Changes to a minibinder against the VexR repressor

The target is VexR, the transcriptional repressor of a multidrug/detergent efflux pump from Shewanella.

Target sequence: MDSKRDLILRSAEKIIATEGLHNLSMQKLAVDAGVAAGTIYRYFKDKEDLIIKLRKDVLQQIASKLLENIDEGSFDEKFRRLWFNIVELGREQSHANLSFAQYSHLPGVDAPEHQAFEREIFQPLHQLFEQAKGQGVIQPLNNALLFSIAFEPAVAIAKRLRRGHLQCTEHEIQQACELCLQAISVTL

Starting binder sequence: GSKEVKALHQKLLAAETEEDQERAKKELEEAMRRMKESGNVEELKRLVVAMLREAGRQGKTHAFQALKEIVRALFSEAEIQDAEDMLRSN

Predicted complex (target, then binder):
Amino acid sequence: MDSKRDLILRSAEKIIATEGLHNLSMQKLAVDAGVAAGTIYRYFKDKEDLIIKLRKDVLQQIASKLLENIDEGSFDEKFRRLWFNIVELGREQSHANLSFAQYSHLPGVDAPEHQAFEREIFQPLHQLFEQAKGQGVIQPLNNALLFSIAFEPAVAIAKRLRRGHLQCTEHEIQQACELCLQAISVTL
Amino acid sequence: GSKEVKALHQKLLAAETEEDQERAKKELEEAMRRMKESGNVEELKRLVVAMLREAGRQGKTHAFQALKEIVRALFSEAEIQDAEDMLRSN
């Protein structure tokens, strides 16, 4: 609803994505967003405040992409969609938006308050896994362990693909997804 | 029958020491074996699925593992596959 705030955030994101964080200034931001400098200061106290709000906004966008259609289908179908969304997001290179890699390097992403915000935003993922455990579909382990087993390989694969350190077919990536799903699935 | 198996499952869920867990596991296995030998295999499969789900909901790893071991001791590969399919169908 606050379109000027959003314009400013999108401009900041574009500048960081194309020129780097060091090239972001409040004046450059005002020019790129097409607003007066005073308008910037109505929404953001300083560059530090802007970065705090930007990393939250970017995380919400990332979560929206990762959790798209999370309420549809069987657990296995939801898992596969999420797993491939992680790979695609980790491979992304964009001139208008921060990549996941660029987001992960923003100041303050490891701060306790931001980590708490991450946990809140990803609550639907936690609920999905609790439901799957309650149905006996996946191992009754701590969610952090399940996520580490199931999703960290997708992050690693995406990084290698982006850097050119891995060449594989789409079928081989699908097999990797199935192995991750199998690793957390109940087998009798 | 089924009531006995359910009661022993509750005992297994509640067991805290390794000794109590092993005792409850053996009692449950014997009750399940009797059910299978009496020809109640389809009901036993449904019961196994329900018990695994309850152990999972409660986070009782020892009970979950015990049930897996009992199933492997009592069920054929076809029966195990049926139970796995049932777990994933709902």

All structures and binding outcomes here are computational predictions, not experimental measurements.

Trial 1 makes A83Y and R88H in helix 5 of the binder. The starting design, our first template, has no reliable placement on the target, so neither old residue has contacts to describe. Versus the template, the variant is predicted to be the weaker binder. It cannot be placed reliably either, which leaves no structural explanation, and both changes are dropped.

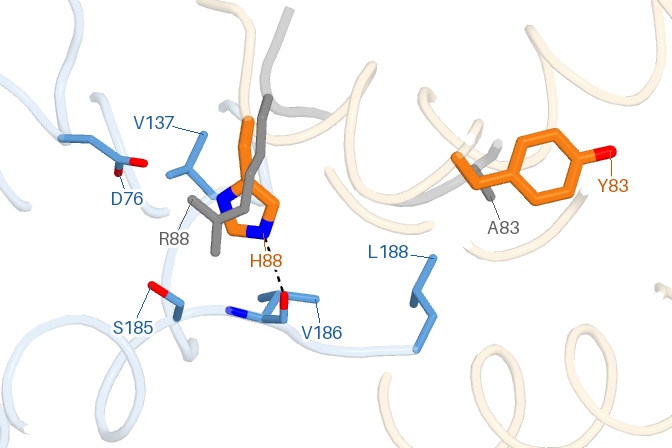
R88H and A83Y near target D76, V137 and L188, with old side chains in gray, new ones in orange and target residues in blue. These views use one predicted model apiece and draw its polar contacts as dashes; some don't hold up in repeat predictions, and the text doesn't count them.

Trial 2 makes I80R and E84L in the same helix, again with no earlier contacts to go on. With these changes, the template is predicted to be outperformed. The binder now has a defined position, with R80 resting against L188, the target chain's terminal residue, and L84 grazing target V186 and L188. Leucine plausibly suits these nonpolar neighbours better than glutamate, though either change could be responsible. This variant becomes the template.

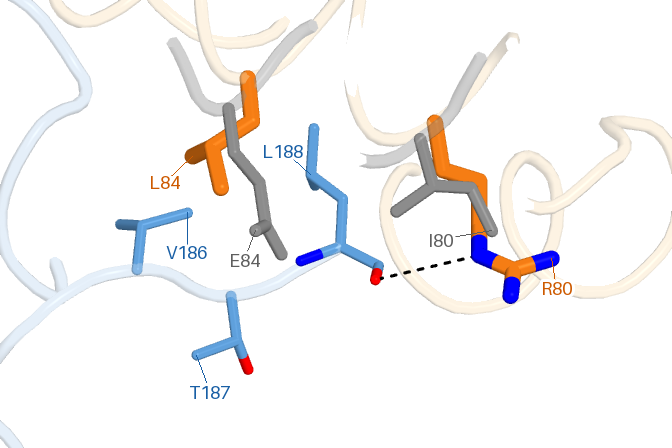
E84L and I80R beside target V186, T187 and L188.

Trial 3 makes G56Q in helix 3, where the glycine just brushes target K133, G134 and P140. Applied to the template, the change strongly disfavors binding in the model. The binder no longer settles into a dependable position. Helix 3 probably passes too close to the target here to leave room for glutamine, and the glycine stays.

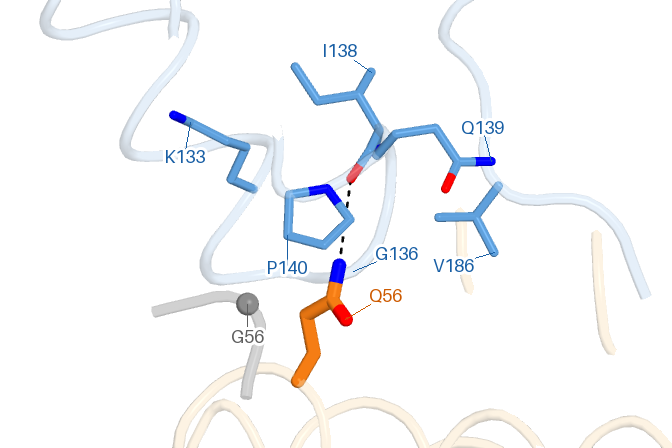
G56Q with target K133, G136, Q139 and P140.

Trial 4 combines R53S in helix 3, T61Q in helix 4 and L87Y in helix 5. R53 lies against target Q135 and hydrogen-bonds to its backbone, T61 bonds to the backbone of target P140, and L87 covers target G136. The combination is expected to weaken binding greatly, and is set aside. No trustworthy complex emerges. Disturbing several holds on one stretch of the target may be too much, but the damage cannot be assigned to any single change.

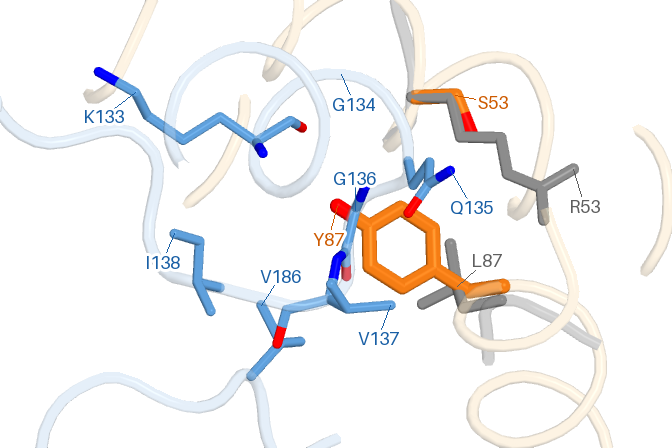
L87Y and R53S, superimposed on the template's pose, with target G134, Q135, G136 and V137.

Trial 5 brings T61V, A83I and R88W. T61 has its bond to the target P140 backbone, and A83 scarcely reaches target L188. R88 forms a salt bridge with target D76 and leans on target V137, bonding to its backbone. Relative to the template, predicted affinity is raised by a large margin.

V61 now sits against target P140 and L141, I83 against target L188, and W88 across target F75, D76 and V137. Binder K68, V71 and L84 also close around target L188, while binder L52 loses touch with it. Burying nonpolar surface seems to be worth more than the polar bonds given up, although the contributions are not separated. All three changes enter the template.

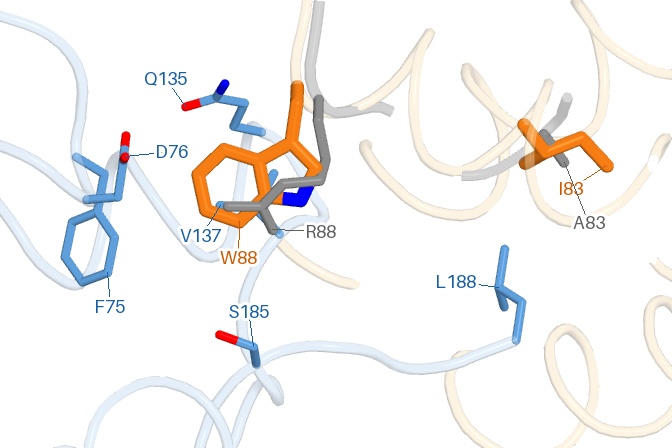
R88W and A83I with target F75, D76, V137 and L188.

Trial 6 makes V71L in helix 4, along with L84M and L87H. V71 contacts target L188, L84 contacts target V186 and L188, and L87 covers target G136 while making a backbone hydrogen bond to target Q135. Against the template, this variant is predicted to be a much weaker binder, and it is not kept. Its position on the target becomes uncertain. Crowding around target L188 could explain that, as could a polar ring in place of leucine 87.

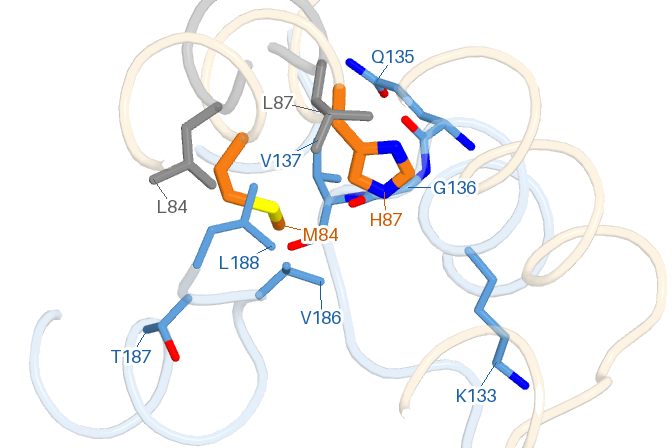
L87H and L84M, overlaid on the template's pose, with target Q135, G136, V186 and L188.

Trial 7 combines R57A in helix 3, F64Y in helix 4 and L84M. R57 touches target G134, F64 lies on target G136, P140 and V186, and L84 meets target V186 and L188. If these go ahead, the template is predicted to be roughly matched, so it stays as it is.

A57 only skims target K133 and G134, Y64 contacts target Q139, P140 and V186, and M84 contacts target T187 and L188. Binder K68 switches its hydrogen bonding from target Q139 to T187, binder R72 loses its bond to the target T187 backbone, and binder L52 regains target L188. The interface seems to rearrange without net gain. Methionine at 84 is tolerable in this company, which hints that the trouble in trial 6 lies with V71L or L87H.

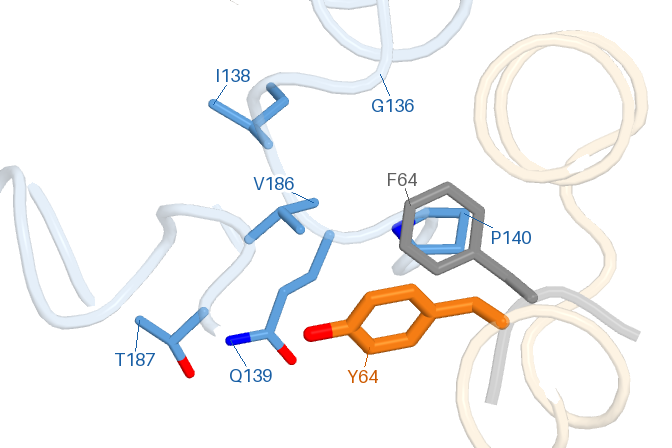
F64Y among target G136, Q139, P140 and V186.

Trial 8 makes F64H alone, replacing the ring that lies on target G136, P140 and V186. Applied to the template, it is computed to disfavor binding. Histidine keeps target P140 and V186 but loses G136, and binder L52 again reaches target L188. Tyrosine also gives up target G136, but picks up Q139, so the likelier problem is that the smaller, more polar histidine covers this loop less well overall. Phenylalanine stays.

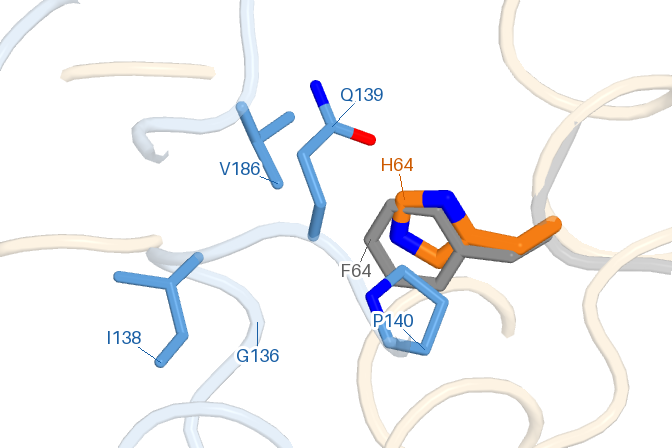
F64H with target G136, I138, P140 and V186.

Trial 9 makes K68A in helix 4, where the lysine hydrogen-bonds to target Q139 and runs alongside target L188. K68A is expected to improve binding. The alanine makes only glancing contact with target T187 and L188, but binder F64 now extends its packing to target I138 and Q139. Removing the long lysine probably lets the ring, one helical turn away, seat more fully on the loop. K68A joins the template.

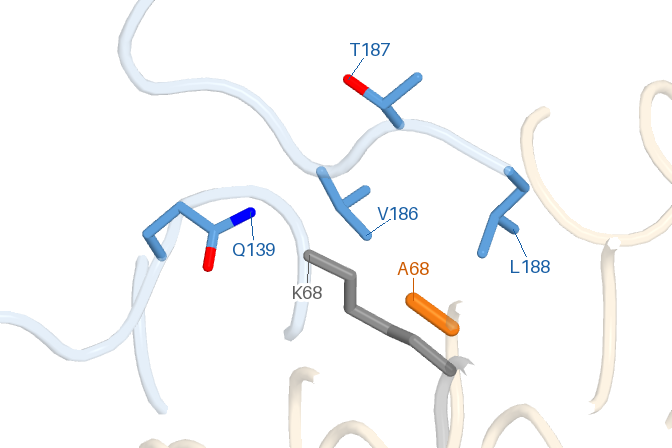
K68A near target Q139, T187 and L188.

Trial 10 pairs A55L in helix 3 with L87S. A55 lightly touches target P140, while L87 covers target G136 and has its backbone bond to target Q135. Relative to the template, modelled affinity is sharply lowered, and neither change is kept. L55 still only grazes target P140, and binder L52 gains target L188. S87 loses the packing and the bond, leaving faint contact with target Q135, G136 and V137. That loss is the more visible cause, though the added bulk at 55 may also cost something.

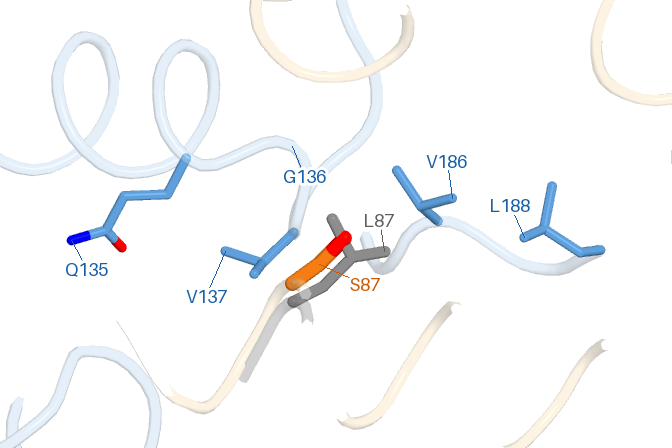
L87S with target Q135, G136 and V137.

Trial 11 makes R80K. The arginine rests on target L188 and hydrogen-bonds to its backbone. Versus the template, the variant is predicted to be about as good a binder. Lysine keeps the packing without the bond, which suggests that a long, positively charged side chain is enough here. The template retains arginine.

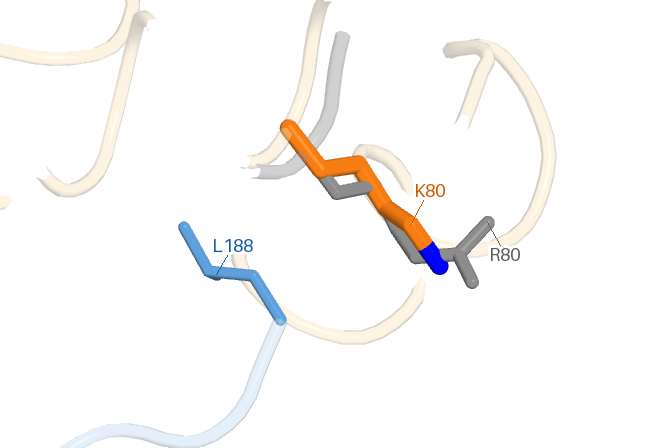
R80K beside target L188.

Trial 12 makes R80A and L87V, replacing the arginine on target L188 and the leucine at target Q135 and G136. With these changes made, the template is predicted to remain by far the better binder, and it is retained. The variant has no convincing docked position. Both side chains are shorter and may no longer reach their partners, and valine is also less comfortable in a helix. The two effects cannot be told apart.

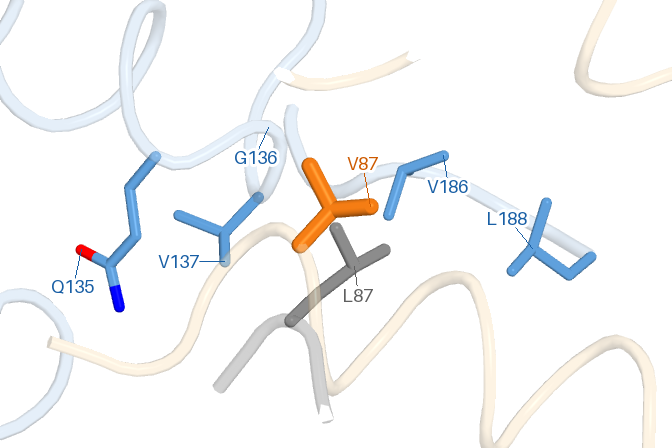
L87V, superimposed on the template's pose, with target Q135, G136 and V137.

Trial 13 makes I70T and R72K in helix 4. I70 has no consistent contact with the target, whereas R72 touches target L188 and bonds to the target T187 backbone. Applied to the template, the pair is about binding-neutral in the model. T70 likewise stays off the target, and K72 lies against target T187 and L188 without the hydrogen bond. As at position 80, that bond looks dispensable. The template is unchanged.

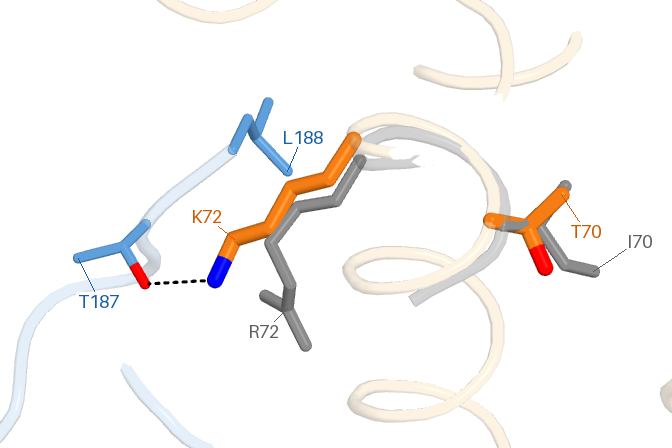
R72K and I70T with target T187 and L188.

Trial 14 makes L84V and L87M, replacing the leucine on target L188 and the one at target Q135 and G136. The pair is expected to weaken binding substantially, and is dropped. Both new residues keep the same partners, while binder Q65 loses its hydrogen bond to target Q139 and binder L52 gains target L188. The contacts do not readily explain so large a loss, though leucine's exact shape may matter at one or both sites.

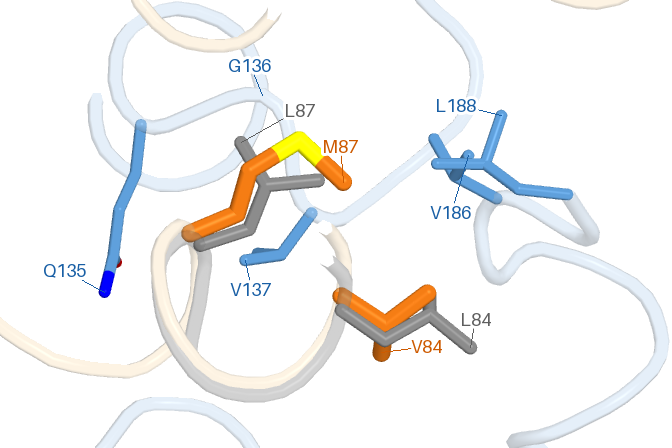
L87M and L84V with target Q135, G136, V186 and L188.

Trial 15 changes the same leucines, at target L188 and at target Q135 and G136, through L84R and L87E. Relative to the template, computed affinity falls steeply, so the leucines stay. The binder can no longer be positioned with confidence. Charged groups would have to shed water against largely nonpolar surface and backbone, which is a likely source of the penalty.

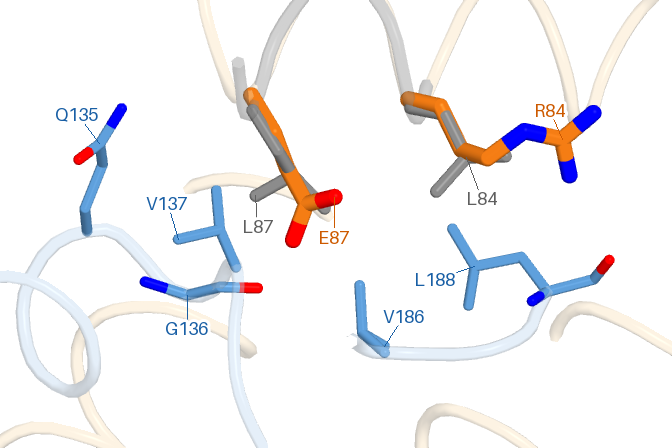
L87E and L84R, overlaid on the template's pose, with target G136, V137, V186 and L188.

Trial 16 makes Q65N in helix 4, together with W88R. Q65 hydrogen-bonds to target Q139, and W88 spans target F75, D76 and V137. Versus the template, the variant is expected to be a far weaker binder, and it is not adopted.

The shorter N65 makes no lasting target contact. R88 restores the salt bridge to target D76, touches target V137 and bonds to its backbone, and adds a bond to target S185, but it misses target F75. Binder V61 loses target L141 and binder F64 loses target I138 and Q139, although binder L84 gains target V186. The new polar bonds apparently do not repay the lost packing and the lost glutamine bond, and either change may contribute.

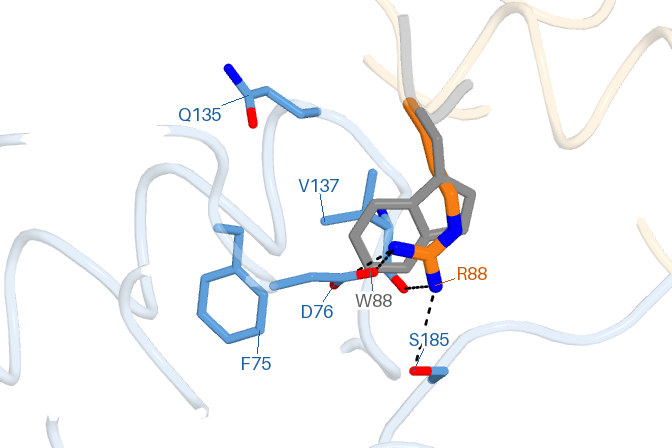
W88R with target F75, D76, V137 and S185.

The best design overall is the template from trial 9, carrying T61V, K68A, I80R, A83I, E84L and R88W. It is predicted to bind far better than the start, with a confidently modelled interface.

Final binder sequence: GSKEVKALHQKLLAAETEEDQERAKKELEEAMRRMKESGNVEELKRLVVAMLREAGRQGKVHAFQALAEIVRALFSEAERQDILDMLWSN

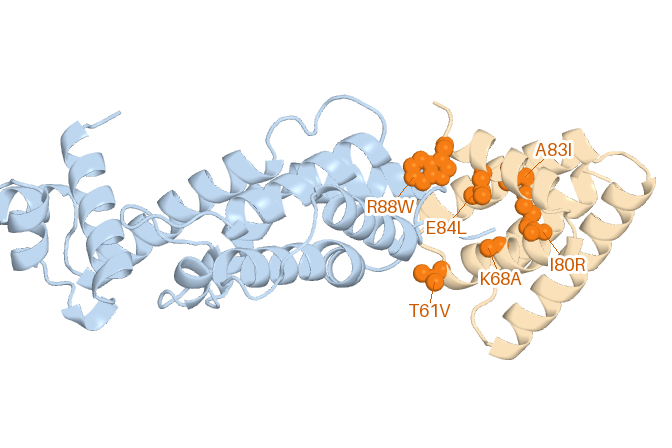
The whole final complex, with the target in pale blue, the binder in pale orange and side chains that differ from the start as orange spheres.

The predictions favor a binder that packs closely on the target's G136 to L141 loop and surrounds its terminal L188. On the loop, they favor valine at binder position 61, a large aromatic ring at 64 and leucine at 87. Every variant that replaces L87 fares far worse, though always alongside other changes. Around target L188 they favor the aliphatic binder residues V71, I83 and L84, flanked by arginine or lysine at 72 and 80. Tryptophan at 88 extends the covered surface to target F75. Binder R53 and Q65 supply hydrogen bonds to target Q135 and Q139 and look worth keeping, although neither is tested alone.

The predictions also favor leaving room, with glycine at binder position 56 and alanine at 68. They argue against glutamine at 56, histidine at 64, charged or shortened side chains at 84 and 87, and giving up packing for extra polar bonds.